Mutating an antibody Fv against a C1 family peptidase from Actinomycetes

Target sequence: MKHDGVEDPLEEALAQLRPVILVVEVTDQFHWPNGDGIVAVPDVRATVGGYHAVTCVGAANHPVHGRLLLIKNSWGTEWGLGGYCWLPVDYLEGFAVQAAIIDVVSES

Starting Fv, with VH and VL each numbered sequentially: VH: EVQLQQSGTVLARPGASVKMSCEASGYTYTFYVMHWVKQRPGQGLEWIGAIYSLNDYTSYIQKFKGKAKLTAVTSTTSVYMELSSLTNEDSAVYYCTLGVFPTGDTYWGQGTLVTVSA VL: EIVLTQSPVTLSVTPGDSVSLSCRASRDVDNYLHWFQQTSHESPRLLIKYASTLASGIPSRFSGSGSGTDFTLSINSVETEDFGMYFCQQSNAKPYTFGGGTKLEIK

Co-folded model of the target and the binder:
């Protein structure tokens, strides 16, 4: 799986197999990923949403949907792809109120 | 090049079980979803379910819950499907398919013919 | 579950003809509609992914169009190897479903 096209600090963490914690706004689209596990990016903010922390564990390029982040969620295995989804980077731009929280390994 | 190799033709009696395999070669990504599809002669294609590589979670359509069981071999791209309590309605060709990111392409095995007869 | 209705059921043509095959979904599937070809007892192969994107290695005489509920597969100048079954499949909702197929046969 190719890991690029994401913000440099996030890409570095993923390349080192370090998961990244993201805080995102929950939308109807996030609640209901499609059959392929892809979350649609809403055109407009339709409702008051809550915030939810999820774990980004990978990324990939999709030939139609662009850069996608592989997200591990905590809502059970019936959600998405066995508890995972593909979240477009564009979703973060519109619906990540607290932008990516990155665990960084400090070296002395 | 990705290739899916399935196990050979099965002849079985009603009430028996069969276990068939699917192995992908030329594919080394850790994340994959292996799907299984049924095709009876003269009929269309029917999705059975899938197994997810990251946690071996399985999802089936209702019709196949209790009928089909998908398992995977840890750290490989080998997947098995077991069909239990066979009836004539289970006589079909069964395909495995591999859905892949980053290309969005799907790859199909050659199919396993299952024939159930008294 | 989402029902995919393909038409026509059978299409008889001569090599060189151009044809269009229809797939209609019972609910909106956005662009999560794919086309497969199955010739003579072989496994299906992907032709078109996501309504209109040509799959790897597929000749450019194949093209797809549509979104939402109405989709078309077009074959420009049918060749002898194109005869067989064509299926649409949606991946917008589980369970994945397939259309009943269109048989393309030589006249």
């Amino acid at each position: 799986m190719k890991h690029d096209g994401v913000e440099d600090p996030l890409e570095e963490a993923l390349a080192q197999l370090r998961p990244v914690i993201l805080v995102v706004e929950v939308t109807d689209q996030f609640h209901w990923p499609n059959g392929d596990g892809i979350v649609a990016v809403p055109d407009v903010r339709a409702t008051v949403g809550g915030y939810h922390a999820v774990t980004c564990v990978g990324a990939a390029n999709h030939p139609v949907h662009g850069r996608l982040l592989l997200i591990k969620n905590s809502w059970g295995t019936e959600w998405g792809l066995g508890g995972y989804c593909w979240l477009p980077v564009d979703y973060l731009e519109g619906f990540a109120v607290q932008a990516a929280i990155i665990d960084v390994v400090s070296e002395s | 090049e990705v290739q899916l190799q399935q196990s050979g033709t099965v002849l079985a009696r009603p009430g028996a079980s069969v276990k068939m395999s699917c192995e992908a070669s030329g594919y080394t990504y850790t994340f994959y979803v292996m799907h299984w599809v049924k095709q009876r002669p003269g009929q269309g294609l029917e999705w059975i379910g899938a197994i997810y590589s990251l946690n071996d979670y399985t999802s089936y359509i209702q019709k196949f819950k209790g009928k089909a069981k998908l398992t995977a071999v840890t750290s490989t791209t080998s997947v098995y499907m077991e069909l239990s309590s066979l009836t004539n309605e289970d006589s079909a060709v069964y395909y495995c398919t591999l859905g892949v990111f980053p290309t969005g392409d799907t790859y199909w095995g050659q199919g396993t013919l299952v024939t159930v007869s008294a | 579950e989402i029902v995919l209705t393909q038409s026509p059921v059978t299409l008889s043509v001569t090599p060189g003809d151009s044809v269009s095959l229809s797939c209609r979904a019972s609910r909106d599937v956005d662009n999560y509609l794919h086309w497969f070809q199955q010739t003579s007892h072989e496994s299906p192969r992907l032709l078109i992914k996501y309504a209109s994107t040509l799959a790897s290695g597929i000749p450019s005489r194949f093209s797809g169009s549509g979104s939402g509920t109405d989709f078309t597969l077009s074959i420009n100048s049918v060749e002898t190897e194109d005869f067989g079954m064509y299926f649409c499949q949606q991946s917008n909702a589980k369970p994945y479903t397939f259309g009943g197929g269109t048989k393309l046969e030589i006249k």

Every structure and effect described here was computed, and none has been confirmed by experiment.

1. With VH Phe101Trp + VL Ser91Tyr, predicted binding got worse than in the starting design. Phe101, in CDR-H3, had rested against the target's Trp86, while Ser91, in CDR-L3, had hydrogen-bonded to the backbone of target Gly35 and Asp36 and made a further bond to Asp36. The variant could not be placed on the target with confidence, leaving no new contacts to inspect. Both mutations added bulk, so crowding was plausible at either site. Neither was kept.

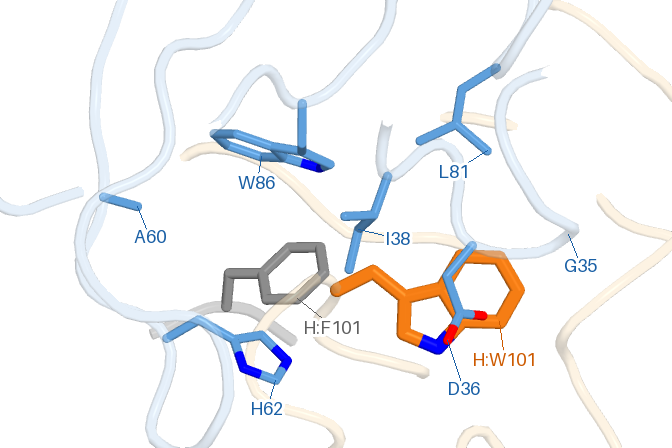
VH Phe101Trp near target Ala60, His62 and Trp86, with the variant laid onto the earlier pose, the old side chain in gray, the new one in orange and target residues in blue. Each close-up shows one of several predicted models, with close polar atoms joined by dashes; a bond that most other predictions lack is treated as absent in the text.

2. In the VH Tyr52Trp + VL Tyr96Lys variant, the modelled hold on the target was weaker. Tyr52, in CDR-H2, had lain against target Leu81. Tyr96, in CDR-L3, had covered target Gly35 and hydrogen-bonded to its backbone and to Asp36. Lysine might in principle pair with that aspartate, but it lacks a flat ring to lay over a glycine, and the larger tryptophan may have fitted poorly. No reliable pose emerged to test either idea, and both tyrosines stayed.

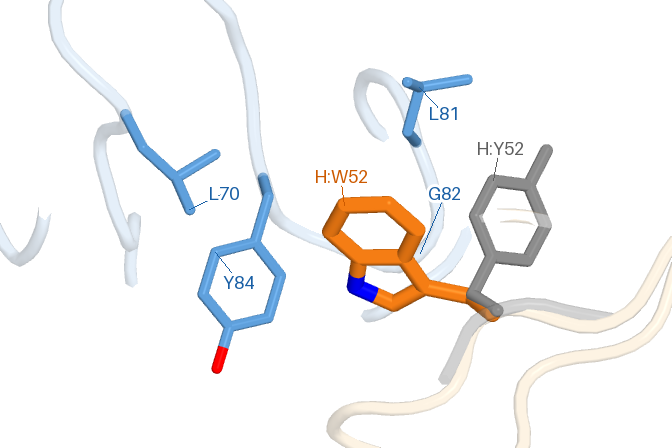
VH Tyr52Trp with target Leu70, Leu81, Gly82 and Tyr84.

3. VH Phe101Gly + VH Pro102Ser, placed in the starting design, appeared unfavorable to predicted binding. Glycine removed the ring that had met target Trp86, and serine replaced a proline that had only grazed target Asn61, His62 and Pro63. The binding geometry became uncertain. Lost hydrophobic contact and a floppier CDR-H3 were both reasonable explanations, and the pair was dropped.

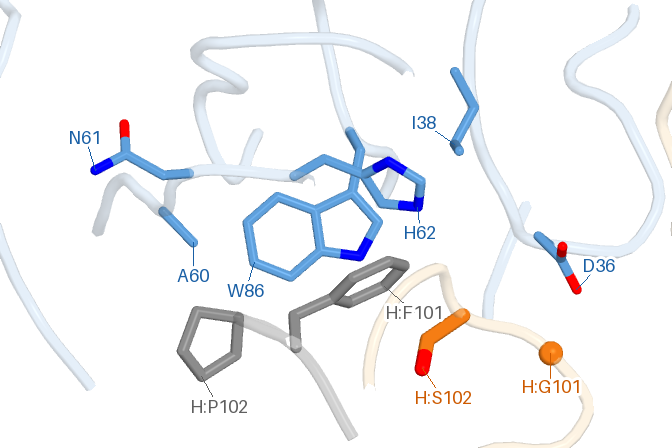
VH Phe101Gly + VH Pro102Ser, laid onto the earlier pose, with target Ala60, Asn61, His62 and Trp86.

4. Compared with the starting design, the binder carrying VL Tyr50Asn showed a predicted loss of affinity. This CDR-L2 tyrosine had hydrogen-bonded to target His62 and leaned on both His62 and Val64. Asparagine can also form hydrogen bonds, but it probably lacked the reach and surface to cover this loop. This mutation alone was enough to leave the model without a convincing pose, so Tyr50 stayed.

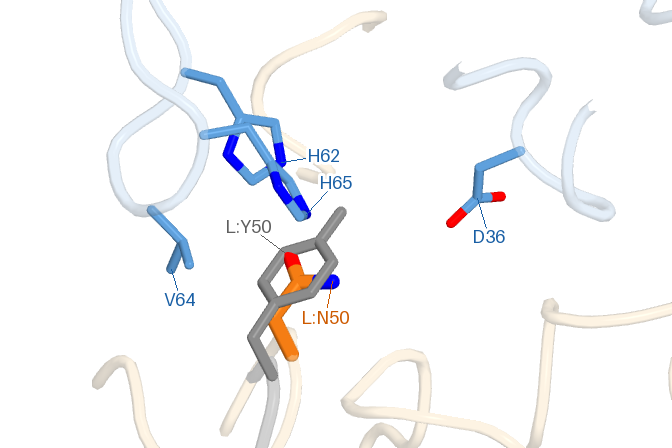
VL Tyr50Asn with target His62, Val64 and His65.

5. With VH Pro102Glu, predicted binding got better. The proline had brushed target Asn61, His62 and Pro63, and the glutamate merely brushed Asn61 and Pro63, so its own contacts did not explain the gain. Its neighbor VH Phe101, however, now lay against target Ala60, His62 and Leu68 as well as Trp86. Releasing the proline's backbone constraint may have let CDR-H3 settle more closely. This became the best design so far.

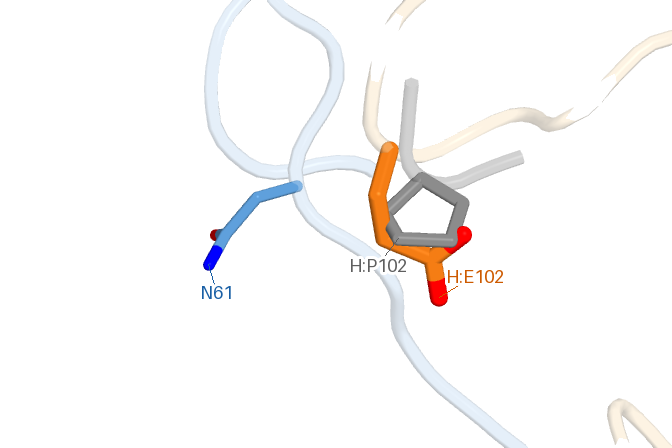
VH Pro102Glu beside target Asn61.

6. In the VH Tyr57Arg variant, the computed hold on the target was essentially unchanged. The CDR-H2 tyrosine had contacted target Thr77 and Gly82 and hydrogen-bonded to Glu78. Arginine kept only the Thr77 contact and formed no salt bridge with Glu78, despite the complementary charge. The tyrosine's other interactions therefore seemed to contribute little. With nothing gained, Tyr57 was retained.

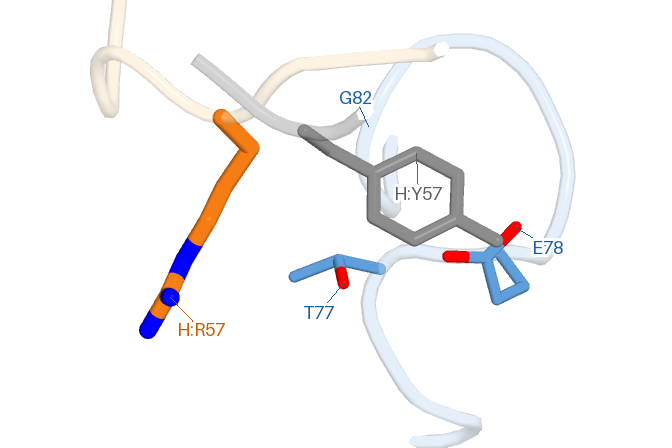
VH Tyr57Arg with target Thr77, Glu78 and Gly82.

7. VH Leu54Ile + VH Phe101Leu, placed in the best design so far, appeared favorable to predicted binding. Ile54, in CDR-H2, met target Tyr84 as the leucine had. Leu101 gave up the phenylalanine's contact with target Ala60 but held on to His62, Leu68 and Trp86, so an aromatic ring was evidently not required there. Both mutations preserved hydrophobic character while altering shape, which may have improved the fit, although no added contact accounted for the gain. They were carried forward together.

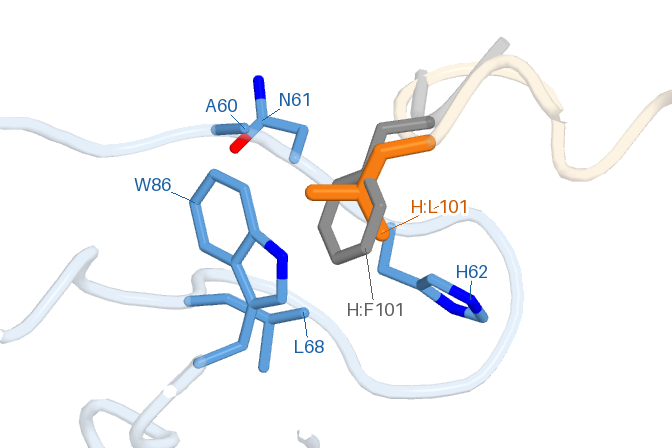
VH Phe101Leu with target Ala60, His62, Leu68 and Trp86.

8. Compared with the best design so far, the binder carrying VH Phe31Tyr + VL Tyr32Glu showed a predicted gain in affinity. In CDR-H1, Tyr31 kept the phenylalanine's contacts with target Leu70 and Trp86 and traded Leu81 for Ala60. In CDR-L1, Glu32 still touched and hydrogen-bonded to target Asn34, but lost the tyrosine's interactions with Ile38 and His65.

The rest of VH shifted too. Ile54 reached target Leu70 and Leu81, and Asn55 bonded to the Leu81 backbone, while Tyr57 let go of Thr77 and Glu78 and Leu101 left Leu68. Better seating on the target's hydrophobic strands may have outweighed the losses, though this variant could not apportion the credit. Both mutations were kept.

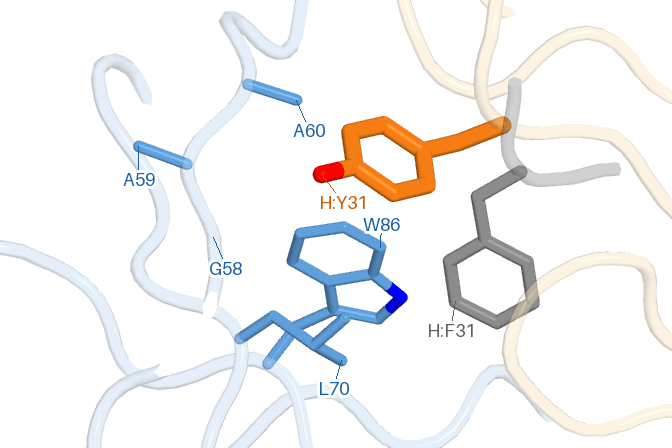
VH Phe31Tyr, with the two designs superposed, beside target Ala60, Leu70 and Trp86.

9. With VH Tyr31Asn + VL Tyr50Glu, predicted binding got worse. Asn31 reached only target Trp86, losing Ala60 and Leu70. Glu50 stayed against target Val64 but neither covered nor hydrogen-bonded to His62. A new bond from VH Tyr52 to the target's Gly35 backbone and the return of VH Leu101 to Leu68 did not compensate. Each site had exchanged a broad ring for a smaller polar group, and the lost surface was the likely cost, consistent with VL Tyr50Asn earlier. The pair was discarded.

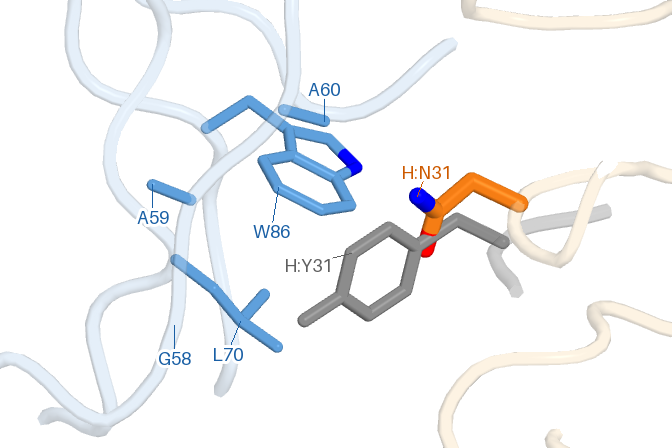
VH Tyr31Asn with target Ala60, Leu70 and Trp86.

10. In the VH Val33Ser + VL Thr53Leu variant, the modelled hold on the target was stronger. VH position 33, in CDR-H1, had no persistent target contact before or after. Leu53, in CDR-L2, just reached target Pro63 and Val64, a nonpolar spot the threonine had not engaged. Elsewhere, VL Lys94 gained a hydrogen bond to the target's Gly35 backbone, while VL Glu32 stopped resting on Asn34 and came close to the like-charged Asp36. These small, mixed changes did not clearly explain the improvement. Both mutations joined the best design so far.

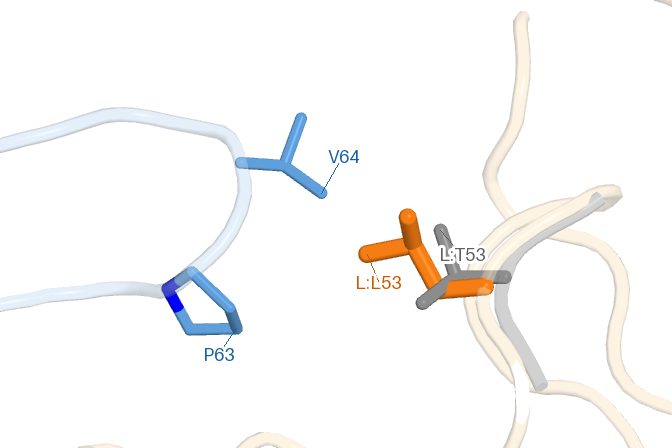
VL Thr53Leu with target Pro63 and Val64.

11. VH Asn55Arg + VH Leu101Glu, placed in the best design so far, appeared strongly unfavorable to predicted binding. Arg55 still lay against target Tyr84, but it lost the asparagine's bond to the Leu81 backbone and brought a positive charge near target Lys72. The adjacent VH Ile54 also lost Leu81. Where Leu101 had sat against target His62 and Trp86, glutamate only skimmed those residues, Asn61 and Pro63. Repulsion at one site and a carboxylate facing a largely nonpolar surface at the other could each have contributed to the large drop. Neither mutation was kept.

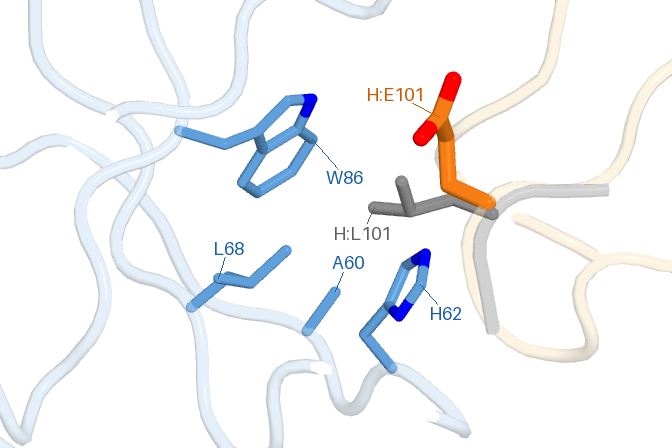
VH Leu101Glu with target Ala60, His62, Leu68 and Trp86.

12. Compared with the best design so far, the binder carrying VL Val29Ile + VL Lys94Leu showed no real change in predicted affinity. Position 29, in CDR-L1, made no lasting target contact with either side chain. In CDR-L3, Leu94 replaced the lysine's hydrogen bond to target Gly35 with a nonpolar contact to the same residue. VL Tyr96 lost its hold on Gly35, while VL Glu32 settled back on target Asn34 and away from Asp36. The gains and losses seemed to cancel, and the pair was not adopted.

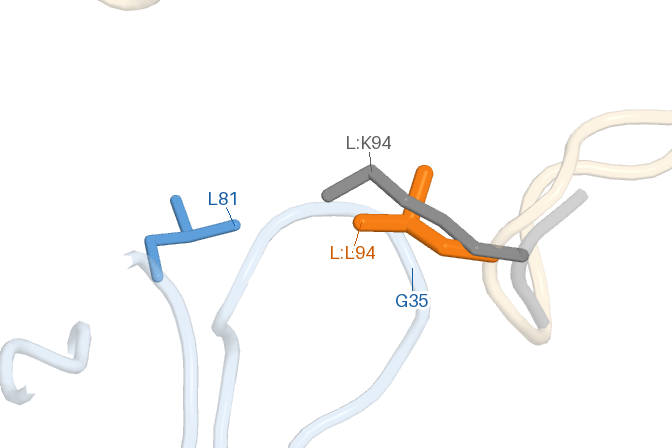
VL Lys94Leu, from the variant that also carried VL Val29Ile, with target Gly35 and Leu81.

13. With VL Lys94Leu alone, predicted binding stayed about where it was. Leucine again lay against target Gly35 instead of bonding to it, and VL Glu32 again moved from Asp36 toward Asn34. VL Tyr96 lost its bond to the Gly35 backbone but this time remained against the residue. The lysine's charge thus seemed dispensable, but leucine offered no advantage and Lys94 stayed.

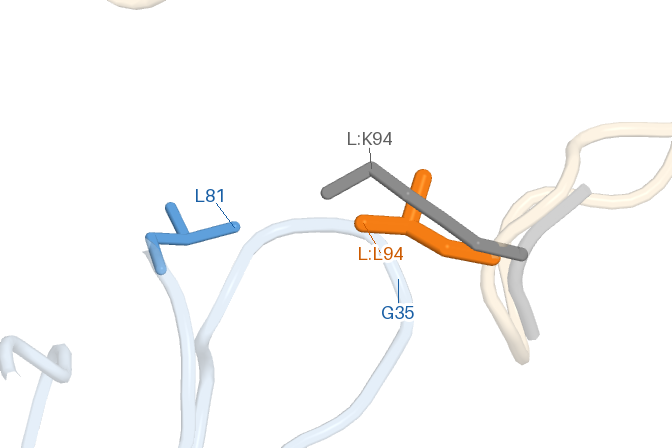
VL Lys94Leu as a single mutation, with target Gly35 and Leu81.

14. In the VL Asn31Val + VL Lys94Leu variant, the computed hold on the target was much the same. Val31, in CDR-L1, only grazed target Val64, as the asparagine had, and Leu94 once more traded a hydrogen bond for a nonpolar contact at Gly35. VL Glu32 lost its bond to target Asn34 and VL Tyr96 disengaged from Gly35, with no evident cost. Position 31 was probably too peripheral for added hydrophobicity to help. Neither mutation was carried forward.

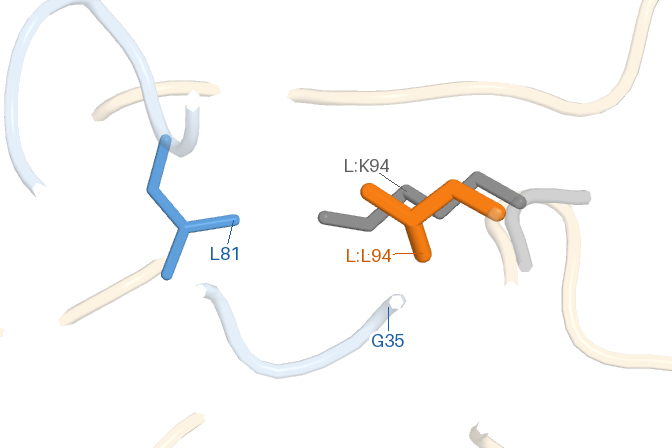
VL Lys94Leu, from the variant that also carried VL Asn31Val, with target Gly35 and Leu81.

15. VL Glu32Tyr, which restored the starting residue, appeared inconsequential for predicted binding. Glutamate had hydrogen-bonded to target Asn34 and His65 while sitting near the like charge of Asp36. Tyrosine removed that apposition, kept the His65 bond and spread over Asn34, Asp36 and Ile38. In addition, VL Tyr50 reached target Pro63 and VL Asn92 bonded to Asn34. The richer contacts brought no clear benefit, hinting that the gain in variant 8 owed more to VH Phe31Tyr, although that mutation was never tested alone. Glu32 stayed.

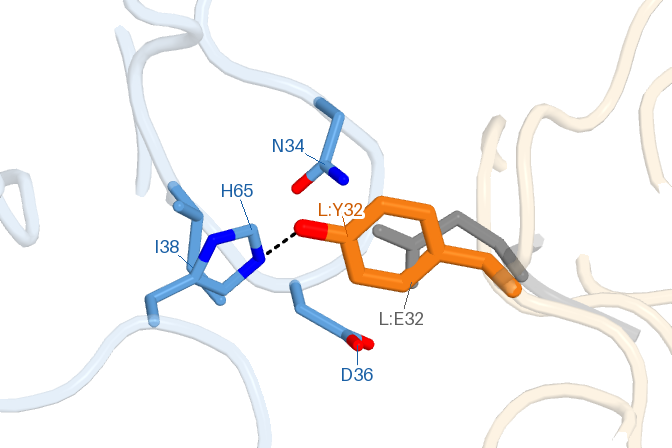
VL Glu32Tyr with target Asn34, Asp36, Ile38 and His65.

The best design overall was variant 10, which had a confidently modelled interface and was predicted to bind far better than the starting Fv. It carried VH Phe31Tyr + Val33Ser + Leu54Ile + Phe101Leu + Pro102Glu and VL Tyr32Glu + Thr53Leu.

Final sequence: VH: EVQLQQSGTVLARPGASVKMSCEASGYTYTYYSMHWVKQRPGQGLEWIGAIYSINDYTSYIQKFKGKAKLTAVTSTTSVYMELSSLTNEDSAVYYCTLGVLETGDTYWGQGTLVTVSA VL: EIVLTQSPVTLSVTPGDSVSLSCRASRDVDNELHWFQQTSHESPRLLIKYASLLASGIPSRFSGSGSGTDFTLSINSVETEDFGMYFCQQSNAKPYTFGGGTKLEIK

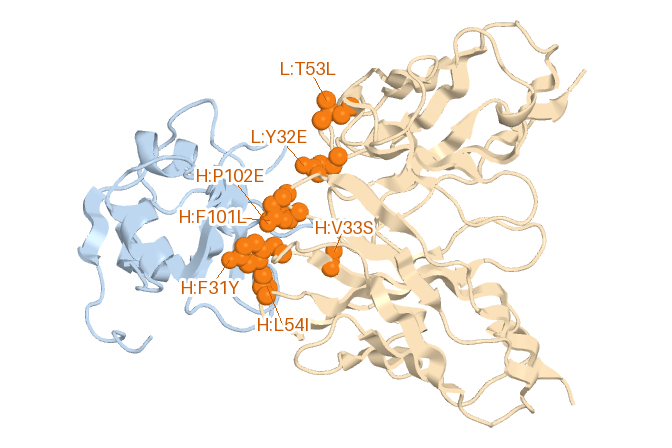
The whole final complex, with the target in pale blue, the binder in pale orange and the side chains that differ from the start as orange spheres.

For this target, the predictions favored hydrophobic VH side chains over the surface formed by target Ala60, Leu70, Leu81, Tyr84 and Trp86. That meant an aromatic residue at 31, tyrosine at 52, an aliphatic residue at 54 and leucine or phenylalanine at 101, with neutral Asn55 bonding to the target's Leu81 backbone. At VH 102 they preferred glutamate, which ended up against target Ala60, to proline. This was the only gain traced to a single mutation.

In VL, they favored Tyr50 against target His62 and Val64, and the retention of Ser91, Asn92 and Tyr96 around the target's Gly35 and Asp36, where much of the hydrogen bonding involved the backbone. There was latitude for tyrosine or arginine at VH 57, glutamate or tyrosine at VL 32, and lysine or leucine at VL 94.

The clearest thing to avoid was a small polar replacement for VL Tyr50. The predictions also argued against tryptophan, glycine or glutamate at VH 101, arginine at VH 55 near target Lys72, asparagine at VH 31, tryptophan at VH 52, tyrosine at VL 91 and lysine at VL 96, though each of these was seen only alongside another mutation.